# Minibinder design against a Bacteroidota LysM domain-containing protein

A tryptophan on a target helix, beside a strand with backbone groups free for hydrogen bonding, marks this site on a LysM domain-containing protein from Bacteroidota. The binder is a 64-residue minibinder with two helices. All structures and binding effects here are model predictions, and experiments might show otherwise.

Target sequence: MTTKAKYQAVLELGEALNIQNGNVTEENGVLKVIGTAKNPYEKNILWDKIKEIGGENPSDIMANISVADDSVYARHIVKSGETLGGIAKKYFGNPAKYQDIFKANSDILKNPDLIHPDQELIIPNL

Starting binder: QNLSASDSRLISILEDLIEQFERQAAAGGDSEAGREARRRARILIIIINYIDQPDDDRYRRRRQ

Computed backbone of the complex, before any changes:
């Protein structure tokens, strides 16, 4: 099995994220992945997938993933039924971090329990 | 999370070293020198990946 085949889920995730300026080559049993993620969150979930497949310290994949906009961690469009706690769980794995999201969006949020579909929330770098 | 100018320069140096060790590995074949060169290249790949990875202090708790 080639390293390209081994890491196919990483390549599929990169395509789903619309990674820009992507380049994938394989040489000497090492998969080289180059590209630009939209924000730090997308780079994180790409690296999460890499480690899921290759372990904590993979040596058969070499990634060079730039971030186009690192001023915020992500930007999130609120969907029907979401809460700040659920959004915090999605981006940080910790619902208690809803307070950081609330504080970062205090210009449009007056109550952490009251968010509406189609609001764009800044997910802050912590 | 974009790399600093000094991190980018370091990665370029490491990539050049990896290429150099891969050439030595190919030249050495199955000899001890060839195997050692290959091991060194793979260690440098681990280092480059560590530099590229997100800051674990901010995001580590999302995965165990």
């Amino acid at each position: 099995m080639t390293t390209k085949a081994k890491y196919q889920a990483v390549l599929e995730l990169g395509e789903a994220l619309n990674i820009q300026n992507g380049n994938v080559t394989e040489e000497n049993g090492v998969l080289k992945v180059i590209g630009t993620a939209k924000n730090p969150y997308e780079k994180n979930i790409l690296w999460d997938k890499i480690k899921e497949i290759g372990g904590e310290n993979p040596s058969d994949i070499m990634a060079n993933i730039s971030v186009a906009d690192d001023s915020v961690y992500a930007r999130h469009i609120v969907k029907s039924g979401e809460t700040l706690g659920g959004i915090a769980k999605k981006y940080f794995g910790n619902p208690a971090k809803y307070q950081d999201i609330f504080k970062a969006n205090s210009d449009i949020l007056k109550n952490p329990d009251l968010i509406h579909p189609d609001q764009e929330l800044i997910i802050p770098n912590l | 999370q974009n790399l600093s100018a000094s991190d980018s320069r370091l990665i370029s140096i490491l990539e050049d070293l990896i290429e150099q060790f891969e050439r030595q590995a190919a030249a050495g074949g199955d000899s001890e020198a060839g195997r050692e060169a290959r091991r060194r290249a793979r260690i440098l790949i681990i280092i480059i990946n560590y530099i590229d990875q997100p800051d674990d202090d901010r995001y580590r708790r999302r995965r165990q």

At the start, the binder's second helix makes most of the contacts. Its Asn49, Asp52, Gln53 and Pro54 gather around target Trp47, while its Ile45 and Ile48 rest against target Met62.

1. After Gln1Asn, Glu22His and Pro54Ala, the binder is predicted to bind tighter. Binder residue 1 moves from target Pro40 to Asp70, His22 adds a hydrogen bond to target Asn28, and Ala54 gives up proline's contacts with target Asn44 and Trp47. The pose shifts, pairing binder Glu15 with target Lys32. Alanine may suit the helix better, but the effects cannot be separated. All three mutations carry forward.

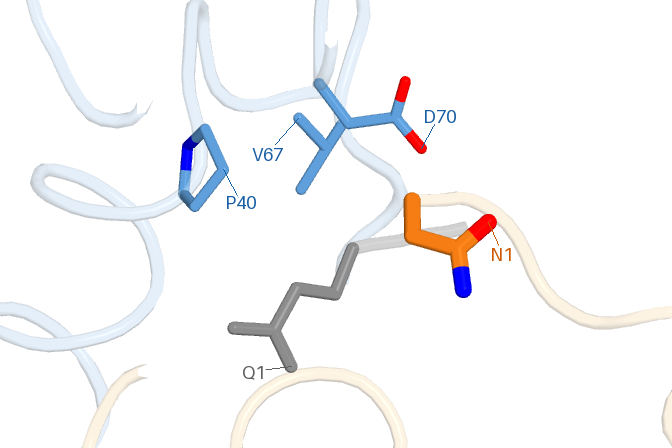
Gln1Asn near target Pro40, Val67 and Asp70, with the old side chain gray, the new one orange and target residues blue. Here and below, any dashes link polar atoms that lie close in one sampled model; a bond that most other predictions lack is treated as absent in the text.

2. Glu19Arg is expected to be neutral for binding, relative to the running best. Neither side chain makes lasting contact with the target from this first-helix position, which may be why reversing the charge matters little. Glu19 stays.

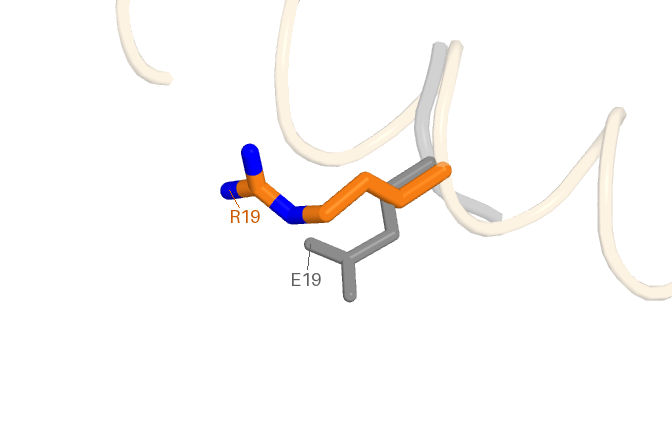
Glu19Arg, with no target residue close enough to draw.

3. The model suggests that Arg63Leu leaves affinity where it was. In the binder's tail, arginine forms a salt bridge with target Asp48 and touches Phe92, whereas leucine lies against target Leu126. The exchange may balance out, and it is not kept.

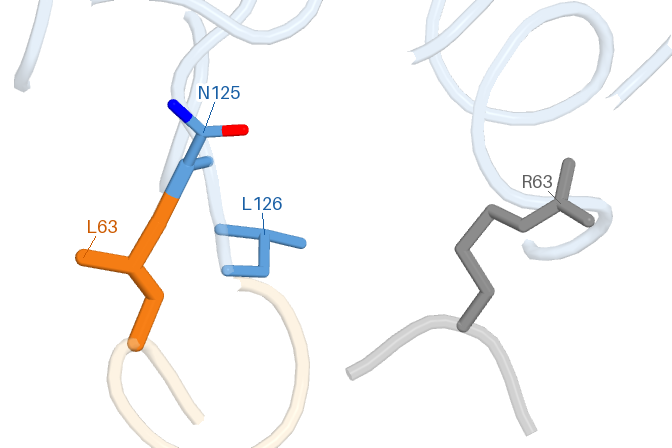
Arg63Leu near target Asn125 and Leu126, with the old binder laid onto the new pose.

4. Our model suggests that Asp56Ser enhances recognition of the target. On the second helix, aspartate only grazes target Lys43 and Asn44, while serine fits against target Pro40 and Lys43 and hydrogen-bonds to Asn44 through both backbone and side chain. Binder Asp57 and Tyr59 gain backbone hydrogen bonds to target Asn44 and Leu126, respectively. A smaller, uncharged residue plausibly lets the helix settle closer. Ser56 joins the running best.

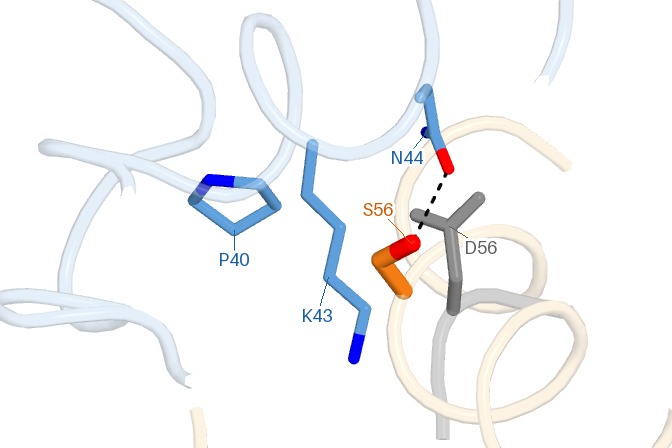
Asp56Ser with target Pro40, Lys43 and Asn44.

5. After Asn49Asp, Asp57Glu and Arg61Gln, the binder is expected to bind much more loosely. Asn49 hydrogen-bonds to the target backbone at Pro58, Ile61 and Ala63, but aspartate keeps only the last bond, probably because its side chain cannot donate to carbonyls. Glu57 also loses the bond to target Asn44, so the cause may be shared. The variant is dropped.

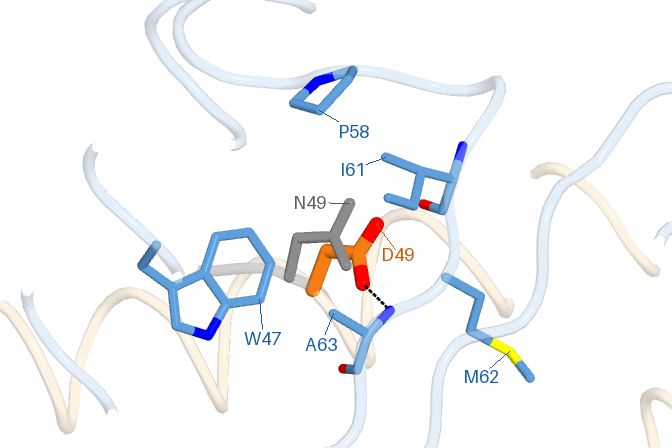
Asn49Asp with target Trp47, Pro58, Ile61 and Ala63.

6. Relative to the running best, Glu36Arg is predicted to be neutral for binding. This second-helix position has no steady target partner with either charge, and Glu36 remains.

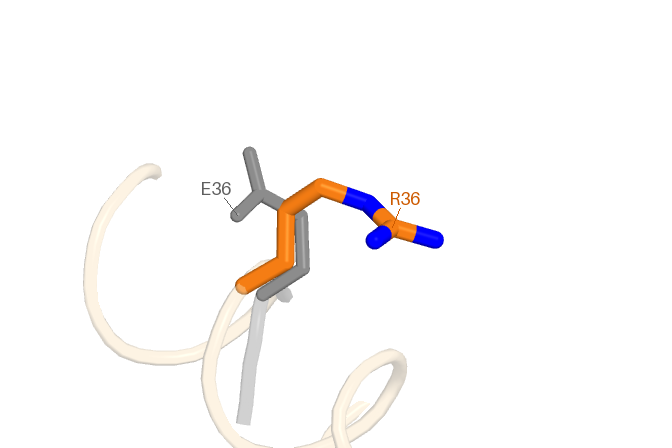
Glu36Arg, with no target residue within drawing range.

7. The model suggests that Arg42Leu, Asn49Ile, Gln53Asn and Arg60Lys leave affinity far lower. No reliable pose emerges, so the new contacts are unknown. Isoleucine cannot reproduce the side-chain hydrogen bonds of binder Asn49, though disturbing the bond from Gln53 to target Lys51, or Arg60 to target Asp48, could also matter. None is kept.

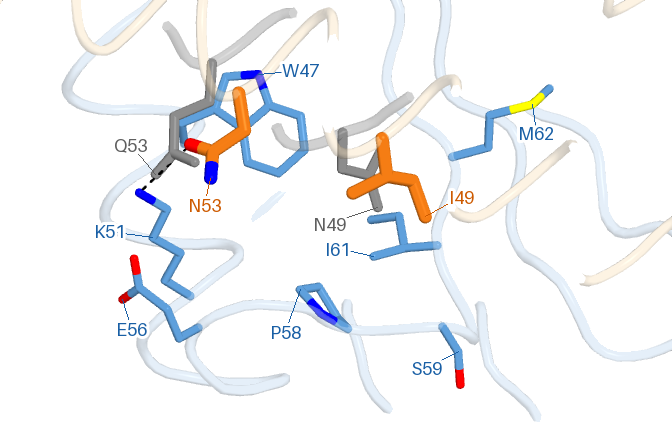
Asn49Ile and Gln53Asn near target Trp47, Lys51, Pro58 and Ile61.

8. Our model suggests that Ala26Glu does not affect recognition. Neither residue engages the target steadily from this spot on the first helix, and the running best is unchanged.

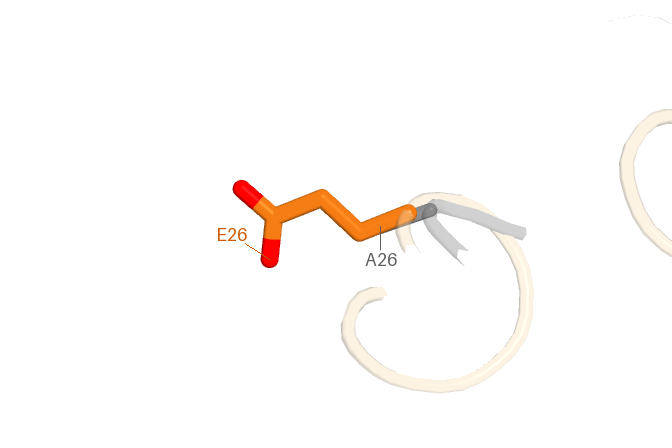
Ala26Glu, with no target residue near enough to show.

9. After Asn2Ser, Tyr59Asn, Arg60Tyr and Arg61Glu, the binder is predicted to bind more loosely. Asn59 still reaches target Tyr73, Asn125 and Leu126, but Tyr60 loses arginine's salt bridge to target Asp48 and its packing against Asn44, Tyr73 and Phe92. Binder Arg62 also parts from target Asp100. The lost charge pairs may contribute, and the variant is discarded.

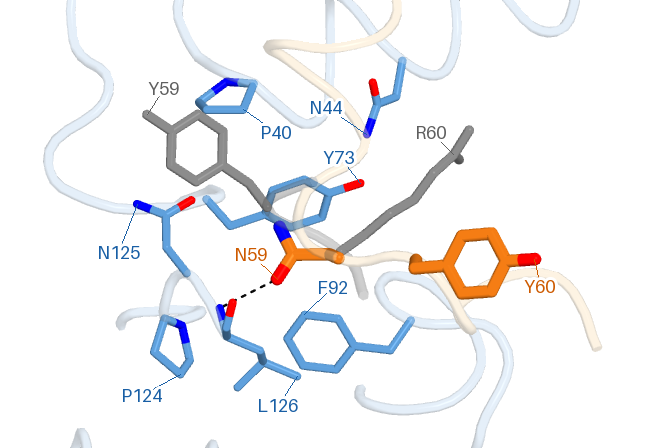
Tyr59Asn and Arg60Tyr with target Asn44, Tyr73, Phe92, Asn125 and Leu126.

10. Together, His22Tyr, Ile48Lys, Asn49Met and Tyr59Ile are expected to be very detrimental to binding. The binder cannot be placed with confidence, so contacts offer no explanation. Putting a charge beside hydrophobic target Met62 and removing the binder's Asn49 amide are both plausible costs. The running best stands.

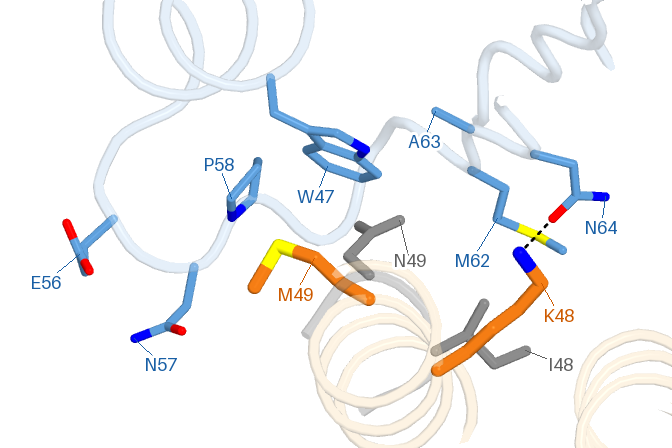
Asn49Met and Ile48Lys near target Trp47, Pro58, Met62 and Ala63.

11. The model suggests that Ile45Pro, Ile46Met, Asp55Ala and Arg60Met leave affinity far lower. Pro45 still touches target Met62 but loses Val30 and Ser59, and proline may distort the binder's helix. Ala55 and Met60 forfeit salt bridges to target Lys43 and Asp48, respectively, while Met46 keeps isoleucine's partners. Nothing carries forward.

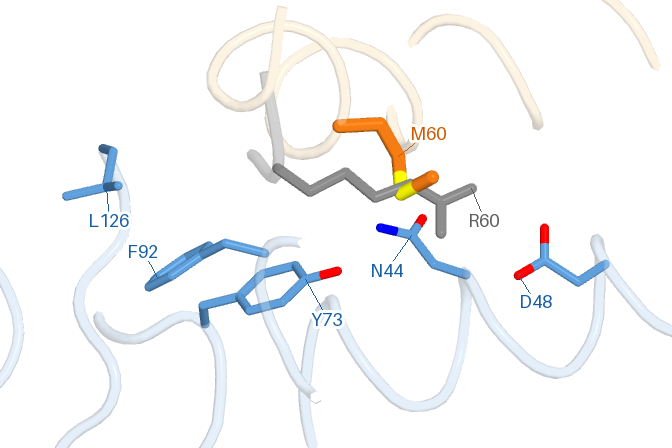
Arg60Met with target Asn44, Asp48, Tyr73 and Phe92.

12. Our model suggests that Asn49Glu, Asp52Glu and Tyr59Ala greatly hinder recognition. The variant has no dependable pose. In the running best, Asp52 bonds to target Lys43, Trp47 and the Ile65 backbone. Longer side chains at binder positions 49 and 52 may overshoot their partners, and Ala59 lacks the ring that meets target Pro40 and Tyr73. All are dropped.

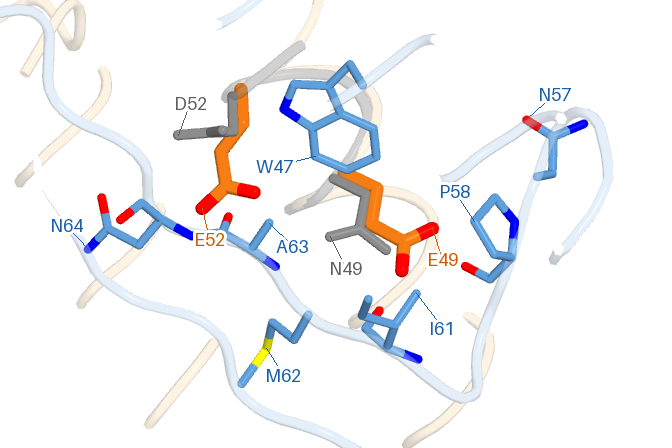
Asp52Glu and Asn49Glu laid onto the earlier design's pose, near target Trp47, Ile61, Ala63 and Asn64.

13. After Asn1Phe, Asn49Ile, Ser56Asn and Arg61Trp, the binder is predicted to bind far more loosely. Its placement is uncertain. Binder Asn1 and Arg61 only brush the target in the running best, so losing the hydrogen bonds of Asn49 or the close fit of Ser56 seems the likelier cause. The variant is set aside.

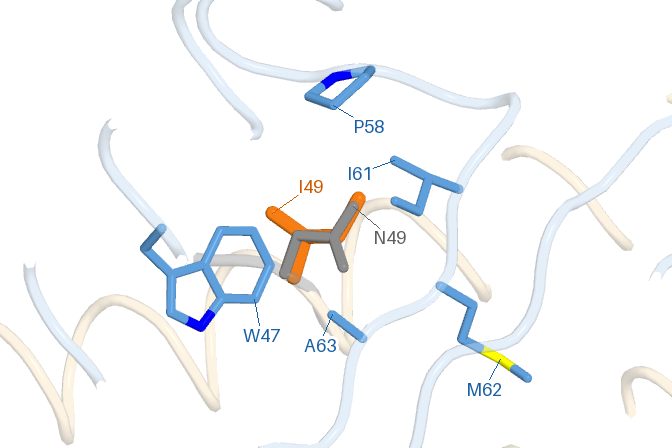
Asn49Ile near target Trp47, Pro58, Ile61 and Ala63.

14. Asn1Tyr, Ile48Met and Tyr59Asn are modelled as detrimental to binding, relative to the running best. Tyr1 finds no lasting partner, and Met48 still meets target Met62. Asn59 loses target Pro40 and Tyr73 and the backbone bond to Leu126, hinting that this binder position needs more nonpolar bulk. None is retained.

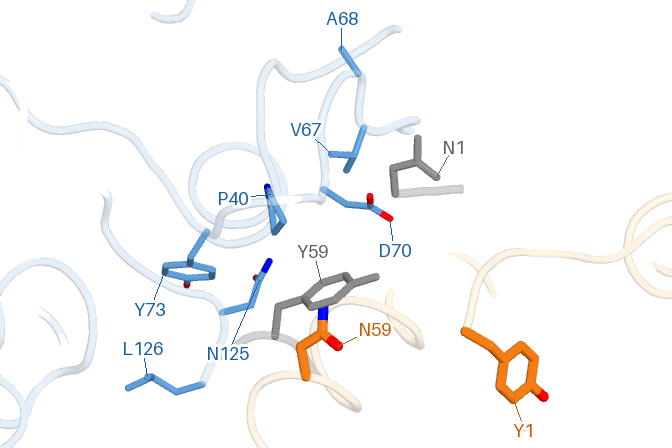
Tyr59Asn and Asn1Tyr with target Pro40, Asp70, Tyr73, Asn125 and Leu126.

15. The model suggests that Ile46Glu leaves affinity unchanged. Both side chains lie against target Asn57 and Ser59, a polar loop that apparently does not require a hydrophobic partner. Ile46 stays.

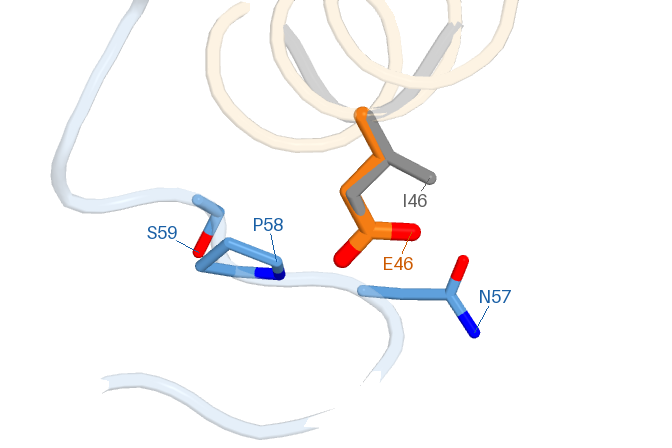
Ile46Glu with target Asn57, Pro58 and Ser59.

16. Our model suggests that Ile18Val, His22Glu, Ala26Glu and Asp55Ala enhance recognition. Glu22 trades a hydrogen bond to target Asn28 for a salt bridge to Lys32, despite the like charge of nearby target Glu27. Ala55 loses the salt bridge to target Lys43, Val18 and Glu26 only skim the target, and binder Arg42 gains contact with target Val30. The new charge pair may help, but no variant isolates it. All four carry forward.

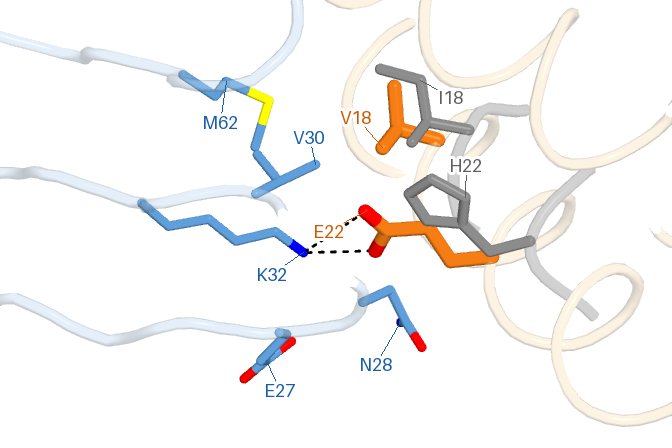
His22Glu and Ile18Val with target Glu27, Asn28, Val30, Lys32 and Met62.

17. After Tyr59Met, the binder is expected to bind as before. Methionine loses the hydrogen bond to target Asp70 but preserves packing with target Pro40, Tyr73 and Asn125 and the backbone bond to Leu126. Filling this space seems to matter more than the hydroxyl or ring. Tyr59 remains.

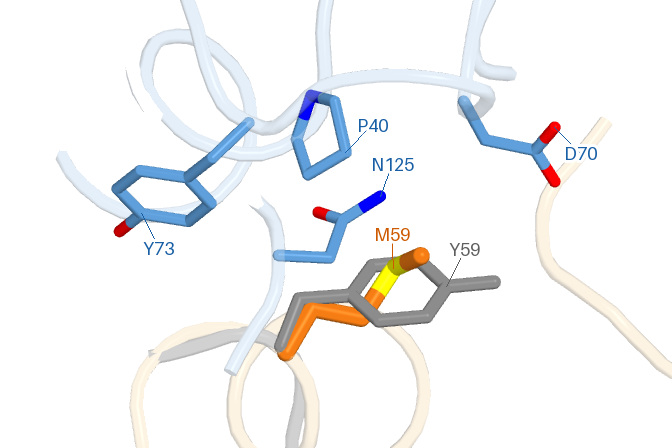
Tyr59Met with target Pro40, Asp70, Tyr73 and Asn125.

18. Together, Asn1Lys, Glu15Thr, Ile45Gln and Asp52Asn are predicted to be highly detrimental to binding. Asn52 keeps aspartate's hydrogen bonds but not its salt bridge to target Lys43. Gln45 puts a polar group against target Val30 and Met62, and Thr15 loses a hydrogen bond to target Asn64. Any of these could contribute, and none is kept.

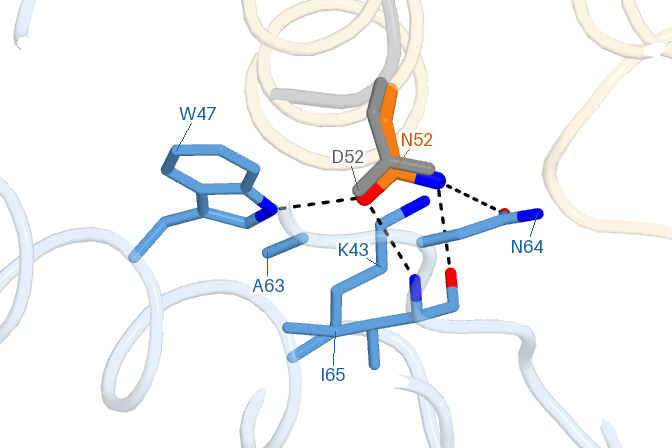
Asp52Asn with target Lys43, Trp47, Asn64 and Ile65.

19. The model suggests that Arg38Lys leaves affinity where it was. The swap preserves charge at a second-helix position with no steady target contact, and it is not adopted.

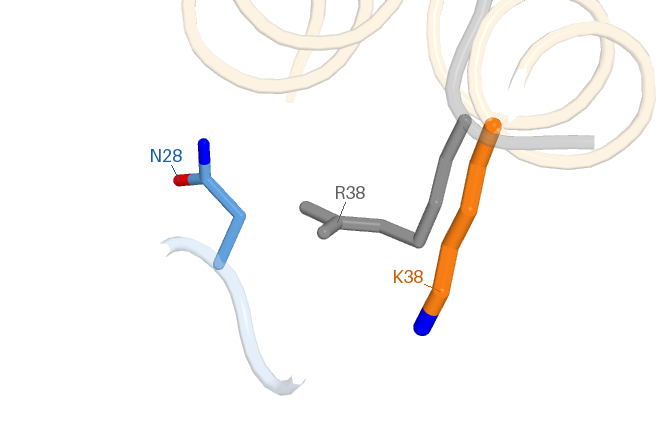
Arg38Lys near target Asn28.

The overall best is variant 16, which has a confidently modelled interface and is predicted to bind far better than the start. It carries Gln1Asn, Ile18Val, Ala26Glu, Pro54Ala, Asp55Ala and Asp56Ser, with position 22 back at its original glutamate.

Final binder: NNLSASDSRLISILEDLVEQFERQAEAGGDSEAGREARRRARILIIIINYIDQAASDRYRRRRQ

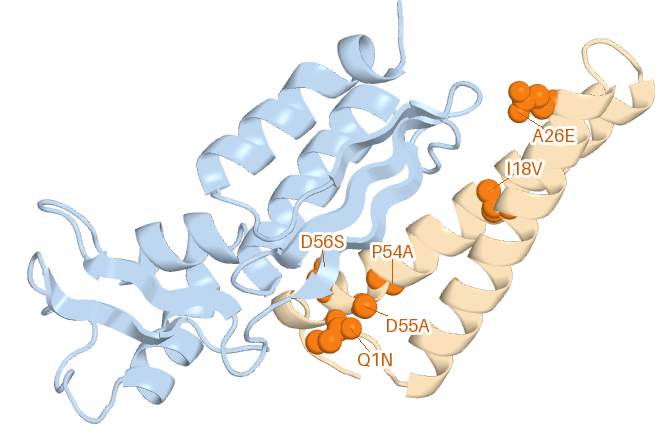
The final complex, with the target pale blue, the binder pale orange and side chains that differ from the start as orange spheres.

The predictions favor a binder helix with short polar side chains beside target Trp47: Asn49 to bond with the target backbone, and Asp52 to pair with target Lys43. Every variant replacing either fares far worse, though always with other mutations present. The clearest single preference is for small, neutral serine over aspartate at binder position 56, facing target Asn44.

Around this core, the predictions appear to favor hydrophobic residues at binder positions 45 and 48 against target Met62, tyrosine or methionine at 59 against target Pro40 and Tyr73, and arginine at 60 for target Asp48. Glutamate at 22 may usefully pair with target Lys32. Binder positions 19, 26, 36, 38, 46 and 63 tolerate the single mutations tried. The combined mutations argue against removing the amide at 49, lengthening or neutralizing Asp52, placing proline or a polar residue at 45, and shrinking residue 59.